# Side-chain replacements in a nanobody designed against a Desulfonauticus DUF503 protein

The starting design, a 117-residue nanobody, sat across the β-strands of its target, a DUF503 domain-containing protein from Desulfonauticus. All structures and binding changes described here were computed from modelled interfaces, not measured.

Target: MLIGVLKIKFKLHAVFSLKEKRKIAQSLKQKIKNKYNIAIAEVNHQDSLDFLEFGIVTISNKMNQIESILKKVQNYIEAMSSEEIIEIHTDFFGY

Starting nanobody: QVQLQESGGGLVQAGGSLRLSCAASGSISEILLAGWYRQAPGKQRELVAVIAGRATFYADSVKGRFTISRDNAKNTVYLQMDSLRPEDTAVYYCNALLAENLGKHYWGQGTQVTVSS

This is the structural model for those sequences.
């Protein structure tokens, strides 16, 4: 059983409160969760108005299935997000 | 400091049911992935079930009898164990990845499940 992790970091522009940031984060998370069967949460920069970072986790017993799902999720985020993506990292673990 | 606490273990007759719970405390961080392992005396620890989002995985030995689920509002993971057999007797451990550190697996202390014939 294998774990795939995708971390995506956004640079936020013109966000002036944590309440405003949380609305942006929740909206993005919900869109991704609605389309893909993955776990997602904010993983860093919780108190920052300049950055938003998500961790995305999926599981499978087949590596190519994990790679396919994470590639599709990344492509979707790149196509639908209005926020600037500044870092993308992918990692894989045995479980 | 994050702690995982299992509960719901005990003694049950074969054919019976138990529901295990695993709660994270000491952190507001979300559980992204959680699993249950078990270890019987004299045996290696084995994976029982895993959940990440809506995705689940079960060991063949428990498939169809055990169900892993989670309650995001309570930051709690459950293992419903039905049709229990004496060979399910073990210490059951929960394990989790939390949003605060995706490189670290957190472990509970274990809860004993004993199934008598």
């Amino acid at each position: 059983m294998l774990i795939g992790v995708l971390k995506i970091k956004f640079k936020l522009h013109a966000v002036f409160s944590l309440k405003e940031k949380r609305k942006i984060a929740q909206s993005l998370k919900q869109k991704i969760k609605n389309k893909y069967n993955i776990a997602i949460a904010e993983v860093n920069h919780q108190d920052s108005l300049d950055f938003l970072e998500f961790g995305i986790v999926t599981i499978s017993n087949k590596m190519n299935q994990i790679e396919s799902i994470l590639k599709k999720v990344q492509n979707y985020i790149e196509a639908m997000s209005s926020e600037e993506i500044i870092e993308i990292h992918t990692d894989f673990f045995g479980y | 400091q994050v702690q995982l606490q299992e509960s719901g273990g005990g003694l049950v007759q074969a054919g019976g049911s138990l529901r295990l719970s695993c709660a994270a405390s000491g952190s507001i961080s979300e559980i992204l992935l959680a699993g249950w392992y078990r270890q019987a005396p004299g045996k290696q620890r084995e994976l029982v079930a895993v959940i990440a989002g809506r995705a689940t995985f079960y060991a063949d030995s428990v498939k169809g009898r055990f169900t892993i689920s989670r309650d995001n509002a309570k930051n709690t993971v459950y293992l419903q164990m039905d049709s229990l057999r004496p060979e399910d007797t073990a210490v059951y451990y929960c394990n989790a990845l939390l949003a605060e550190n995706l490189g670290k697996h957190y472990w509970g202390q274990g809860t004993q499940v004993t199934v008598s014939s």

Numbering runs sequentially along each chain, without an antibody scheme. CDR1 covered target I3, A39–A41 and V57, while CDR2 met target M1, N37 and I59. Framework and CDR residues surrounded the target's terminal Y95. Each mutant was built from and compared with the current lead, initially this design.

1. L33P replaced a CDR1 leucine that rested on target I3, V57 and Y95. The calculation strongly disfavored it and gave no reliable pose. Proline probably distorted the backbone while removing hydrophobic contact.

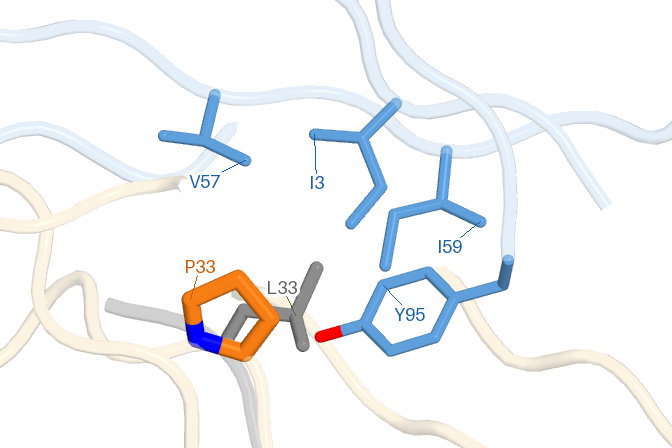
L33P near target I3, V57 and Y95, with the old side chain gray, the new one orange and target residues blue. Each close-up shows one of several predicted models, with close polar atoms joined by dashes; some don't hold up in repeat predictions, and the text doesn't count them.

2. A55S changed a CDR2 alanine that touched target I59 and hydrogen-bonded through its backbone to target N37. Predicted binding was essentially unchanged. Serine kept both contacts and added a bond to N37, perhaps merely repaying the cost of desolvating its hydroxyl.

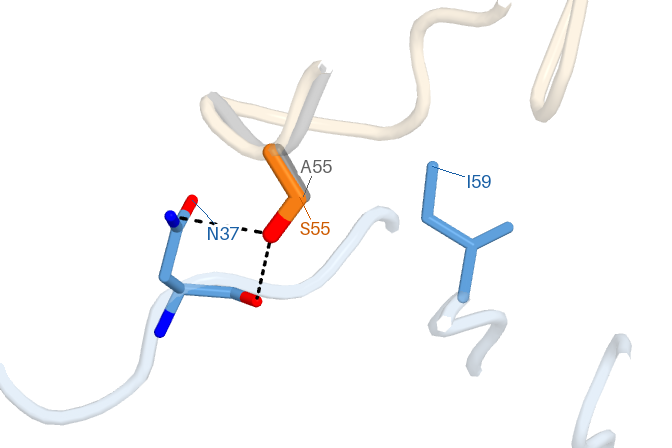
A55S beside target N37 and I59.

3. G35A altered a glycine that grazed target Y95, and R54K an arginine hydrogen-bonded to target K33 and N37. The modelled interaction held steady. Alanine met Y95, binder L47 lost contact with it, and the K33 bond disappeared, suggesting that this bond was dispensable or compensated.

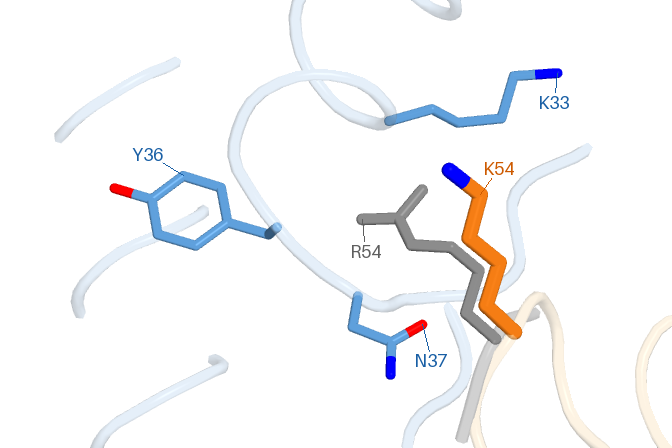
R54K with target K33, Y36 and N37.

4. L32W and F57S replaced a leucine lying on target A39–A41 and V57 and a phenylalanine against target M1. The pair was predicted to impair binding severely, and no dependable pose emerged. An oversized tryptophan, lost packing on M1 or both could have been responsible.

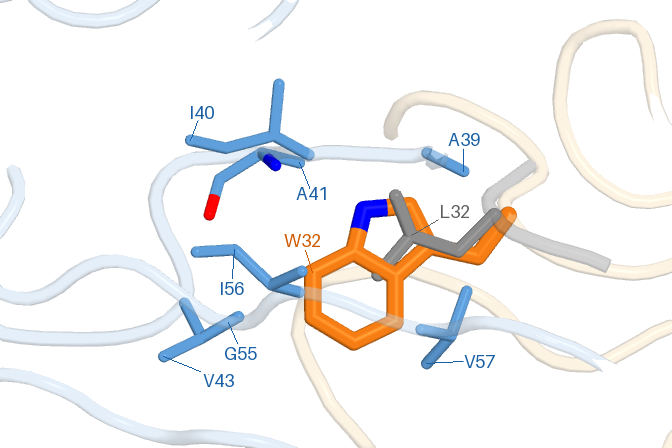
L32W among target A39–A41 and V57.

5. G35I and L97V changed residues that only brushed target Y95 and I3, respectively. The modelled interaction got weaker. Neither new residue made steady contact, binder L33 lost target V57 and Y95, and binder V50 also lost Y95. The branched side chains may have displaced their neighbors.

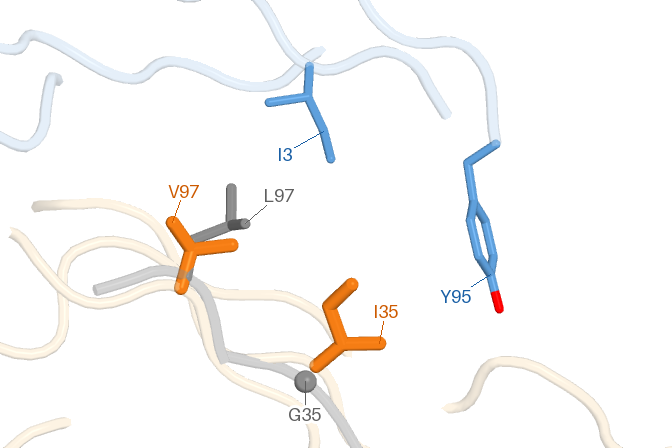
G35I and L97V near target I3 and Y95.

6. G35F, at the edge of target Y95, was combined with L102A, at a CDR3 leucine touching target V43. This mutant was predicted to destabilize the complex greatly. Its pose was uncertain, leaving crowding by phenylalanine and loss of leucine packing as possible causes.

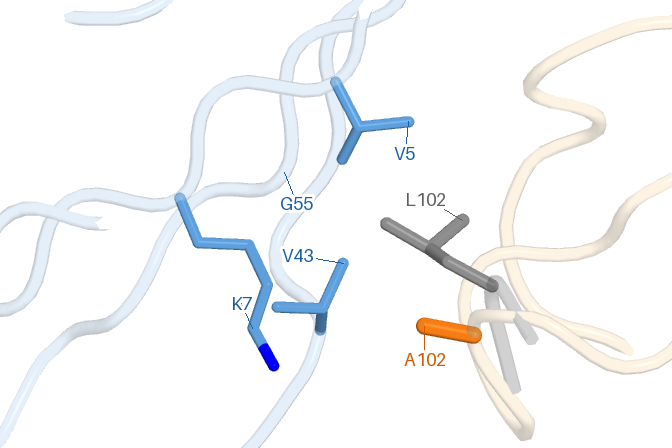
L102A laid onto the earlier design's pose, near target V5 and V43.

7. L33I changed the leucine on target I3, V57 and Y95, and R54S the arginine bonded to target K33 and N37. The calculation disfavored the pair. Isoleucine kept the same partners, serine traded the K33 bond for another to N37, and binder L97 gained contact with Y95 as L47 lost it. These shifts did not identify a cause.

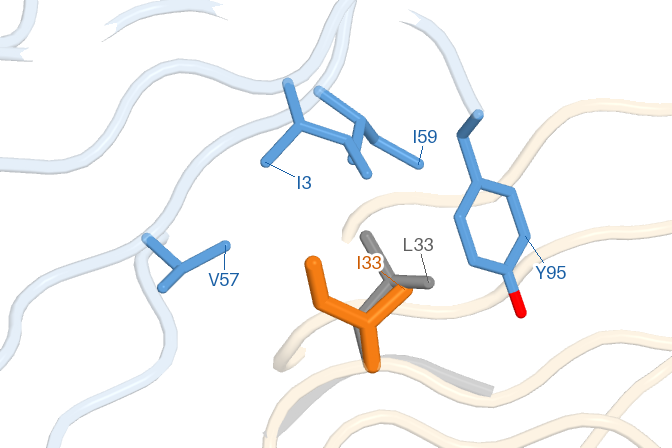
L33I against target I3, V57 and Y95.

8. A52V and A55Q replaced CDR2 alanines touching target I59, the latter also backbone-bonded to target N37. The modelled interaction got stronger, and this mutant became the current lead. Valine spanned target V57–I59, glutamine exchanged the N37 bond for one to target T58, and binder F57 reached I59. Fuller packing, the new bond or both probably helped.

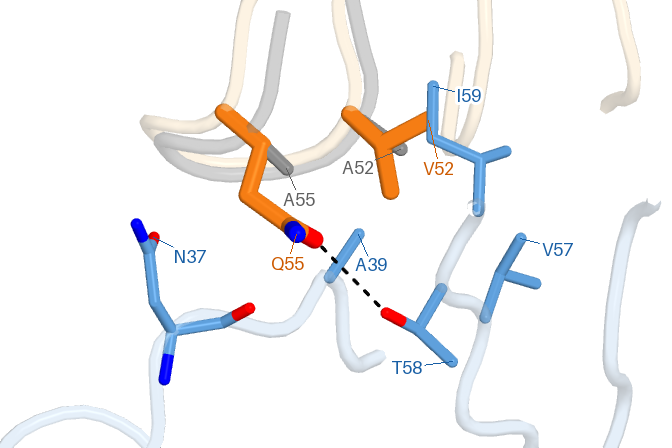
A52V and A55Q with target N37 and V57–I59.

9. A99E replaced a CDR3 alanine that skimmed target A41, E42 and V43. It was predicted to impair binding sharply. Glutamate met A41, but binder E30, L32 and L33 all lost packing. A negative charge near target E42 and binder E30 may have unsettled CDR1.

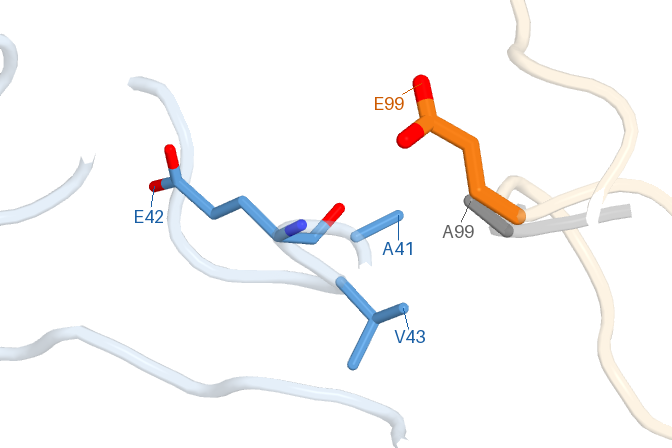
A99E beside target A41, E42 and V43.

10. L32A changed the leucine on target A39–A41 and V57, and G35F a glycine whose backbone now bonded to target Y95. The pair was heavily disfavored by the calculation and could not be placed reliably. A cavity at binder position 32 and crowding at 35 were both plausible.

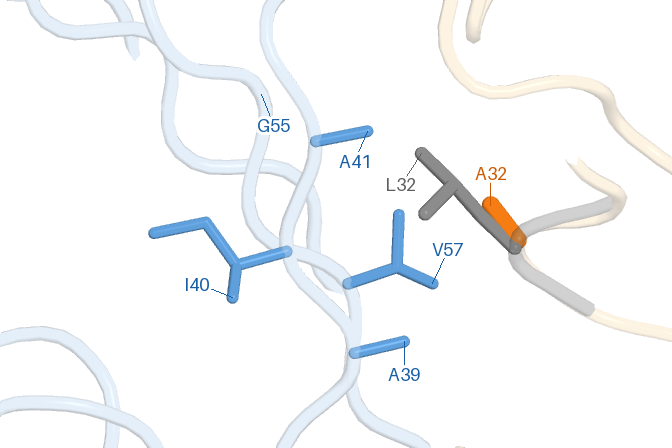
L32A laid onto the earlier design's pose, near target A39–A41 and V57.

11. G35Y alone replaced that glycine bonded to target Y95. It was predicted to destabilize the complex. Tyrosine touched Y95, but the backbone bond vanished, binder L33 and V50 lost Y95, and binder L97 lost target I3. The ring apparently disrupted more packing than it supplied.

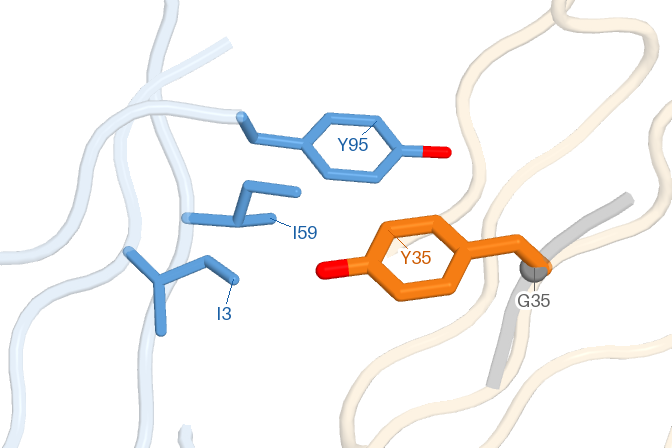
G35Y with target I3, I59 and Y95.

12. L32F and F57I replaced the leucine over target A39–A41 and V57 and the phenylalanine on target M1 and I59. The modelled interaction got much weaker, with no trustworthy pose. As in mutant 4, a ring at binder position 32 may have fitted poorly, although both mutants also altered binder F57.

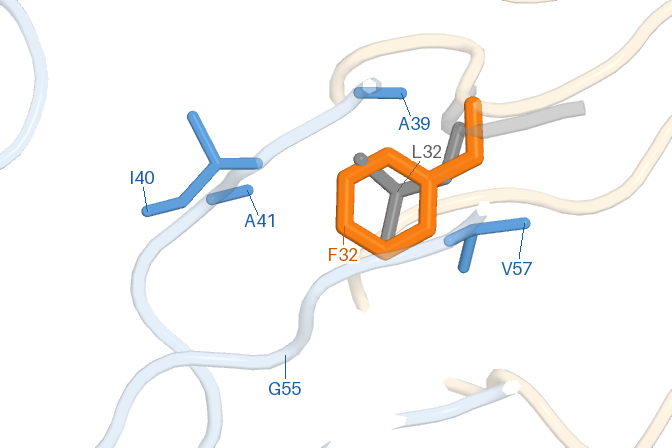
L32F facing target A39–A41 and V57.

13. L32M changed the same leucine, and G103R a CDR3 glycine without steady target contact. Together they were predicted to improve binding, and both entered the current lead. Methionine kept leucine's partners, while arginine formed a salt bridge with target D91 and lay against target F93. These additions may have outweighed packing lost by binder L33 and L102, but neither replacement was tested alone.

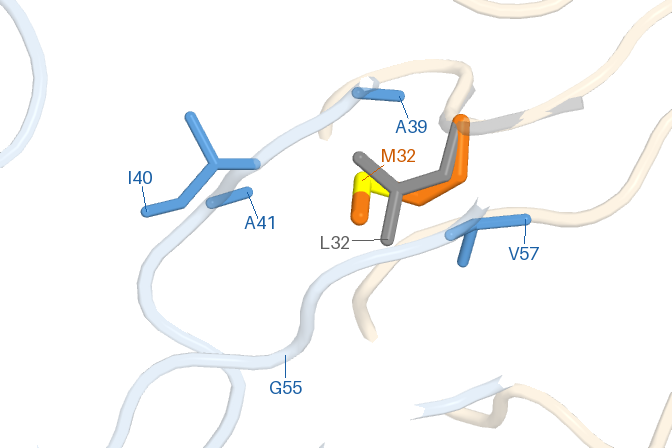
L32M over target A39–A41 and V57.

14. E30D altered a glutamate on target A41, and Q55L a glutamine touching target N37 and bonded to target T58 and I59. The calculation showed no real preference. Aspartate kept A41, while leucine lost both bonds but packed on N37 and bonded to it through the backbone, possibly in compensation.

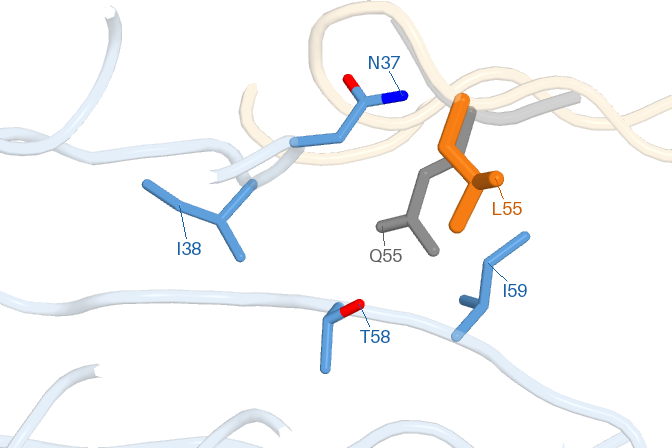
Q55L near target N37, T58 and I59.

15. G53Y replaced a glycine grazing target I38 and A39, and R54T the arginine contacting target K33 and N37. Predicted binding stayed level. Tyrosine spread over target K33 and N37–A39, and threonine bonded to N37. Binder V52 lost target T58 and binder Q55 its bond to target I59, perhaps cancelling the gains.

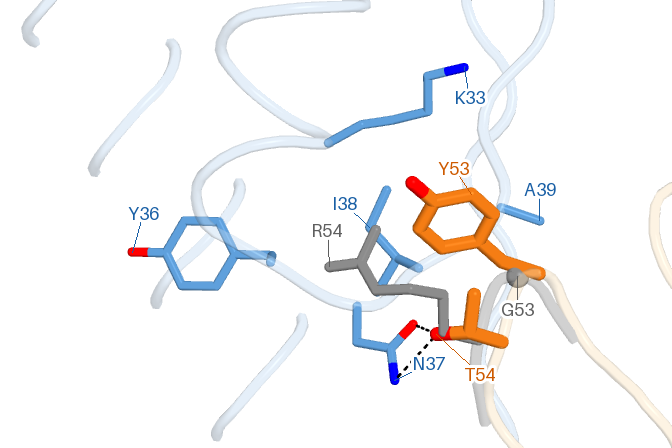
G53Y and R54T with target K33 and Y36–A39.

16. F57N changed the phenylalanine on target M1, and A99I the alanine near target A41–V43. The modelled interaction was about as strong as before. Asparagine retained M1 and isoleucine reached target V43 and G55, suggesting some tolerance at both positions.

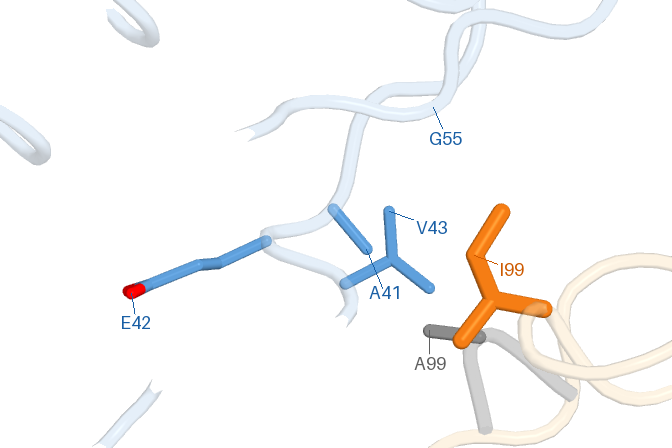
A99I beside target A41–V43 and G55.

17. A99M replaced that alanine, and L102F a leucine now resting on target V5 and V57. The calculation strongly disfavored this mutant. Methionine met target A41 and V43, phenylalanine added target F93, and binder V52 lost target T58. The contacts did not explain so large a penalty, though crowding was possible.

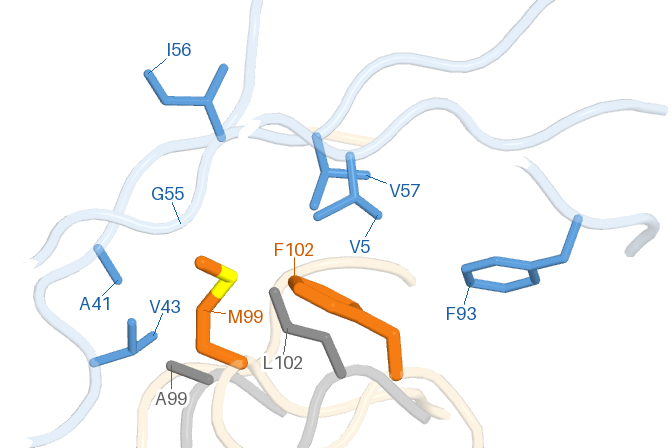
L102F and A99M among target V5, A41, V43, V57 and F93.

18. L33I alone changed a leucine that by now touched only target I3 and Y95. It was predicted to stabilize the complex and joined the current lead. Isoleucine regained target V57, and binder G35 bonded to Y95 again, although binder R54 lost its contacts. The β-branched shape probably fitted this patch better. The contrast with mutant 7 could reflect R54S or the different background.

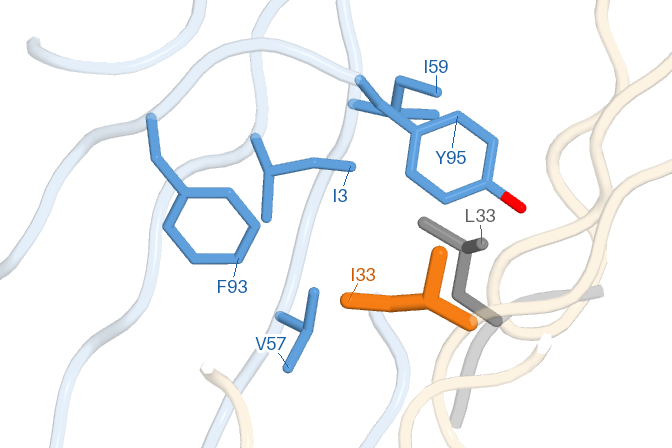
L33I with target I3, V57, F93 and Y95.

19. L97F replaced a CDR3 leucine against target F93 and Y95. The modelled interaction got far weaker. Phenylalanine kept both partners, but binder N95 lost its backbone bond to target Y95, and binder L47 lost target M1. The larger ring may have pried at the target's chain ends.

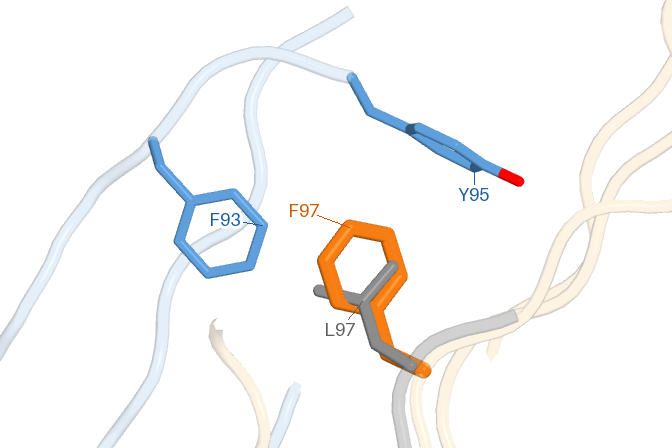
L97F against target F93 and Y95.

The best design was mutant 18, carrying L32M, L33I, A52V, A55Q and G103R. Its interface was confidently modelled, and it was predicted to bind far better than the starting nanobody.

Final nanobody: QVQLQESGGGLVQAGGSLRLSCAASGSISEIMIAGWYRQAPGKQRELVAVIVGRQTFYADSVKGRFTISRDNAKNTVYLQMDSLRPEDTAVYYCNALLAENLRKHYWGQGTQVTVSS

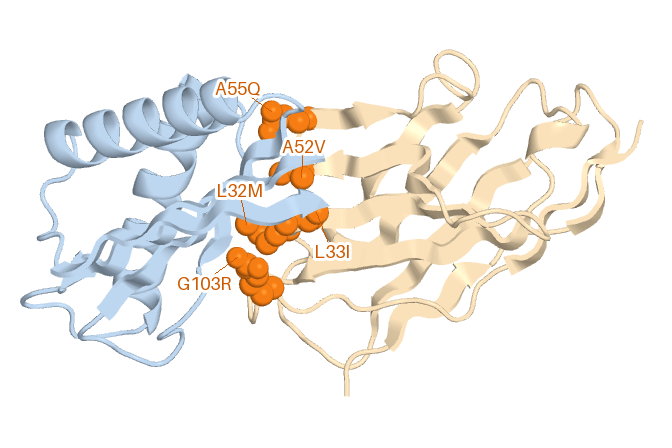
The final complex, with the target pale blue, the binder pale orange and side chains that differ from the start as orange spheres.

The predictions favored closely fitted aliphatic side chains over the target's hydrophobic strands: binder M32 on target A39–A41 and V57, binder I33 on target I3, V57 and Y95, and binder V52 on target V57 and I59. Target Y95 was best left enclosed by binder Y37, L47, V50, N95, L97 and H105, with glycine or alanine at binder position 35. Around this core, favored designs paired binder Q55 with target T58 and binder R103 with target D91 and F93, although neither contribution was isolated.

The calculations argued against proline at binder position 33, bulk at 35, phenylalanine at 97 and glutamate at 99. On the weaker evidence of paired replacements, they also disfavored aromatic residues or alanine at 32, and enlarging 99 and 102 together. Added contacts alone often brought no predicted gain, and preserving the fit around target Y95 appeared to matter more.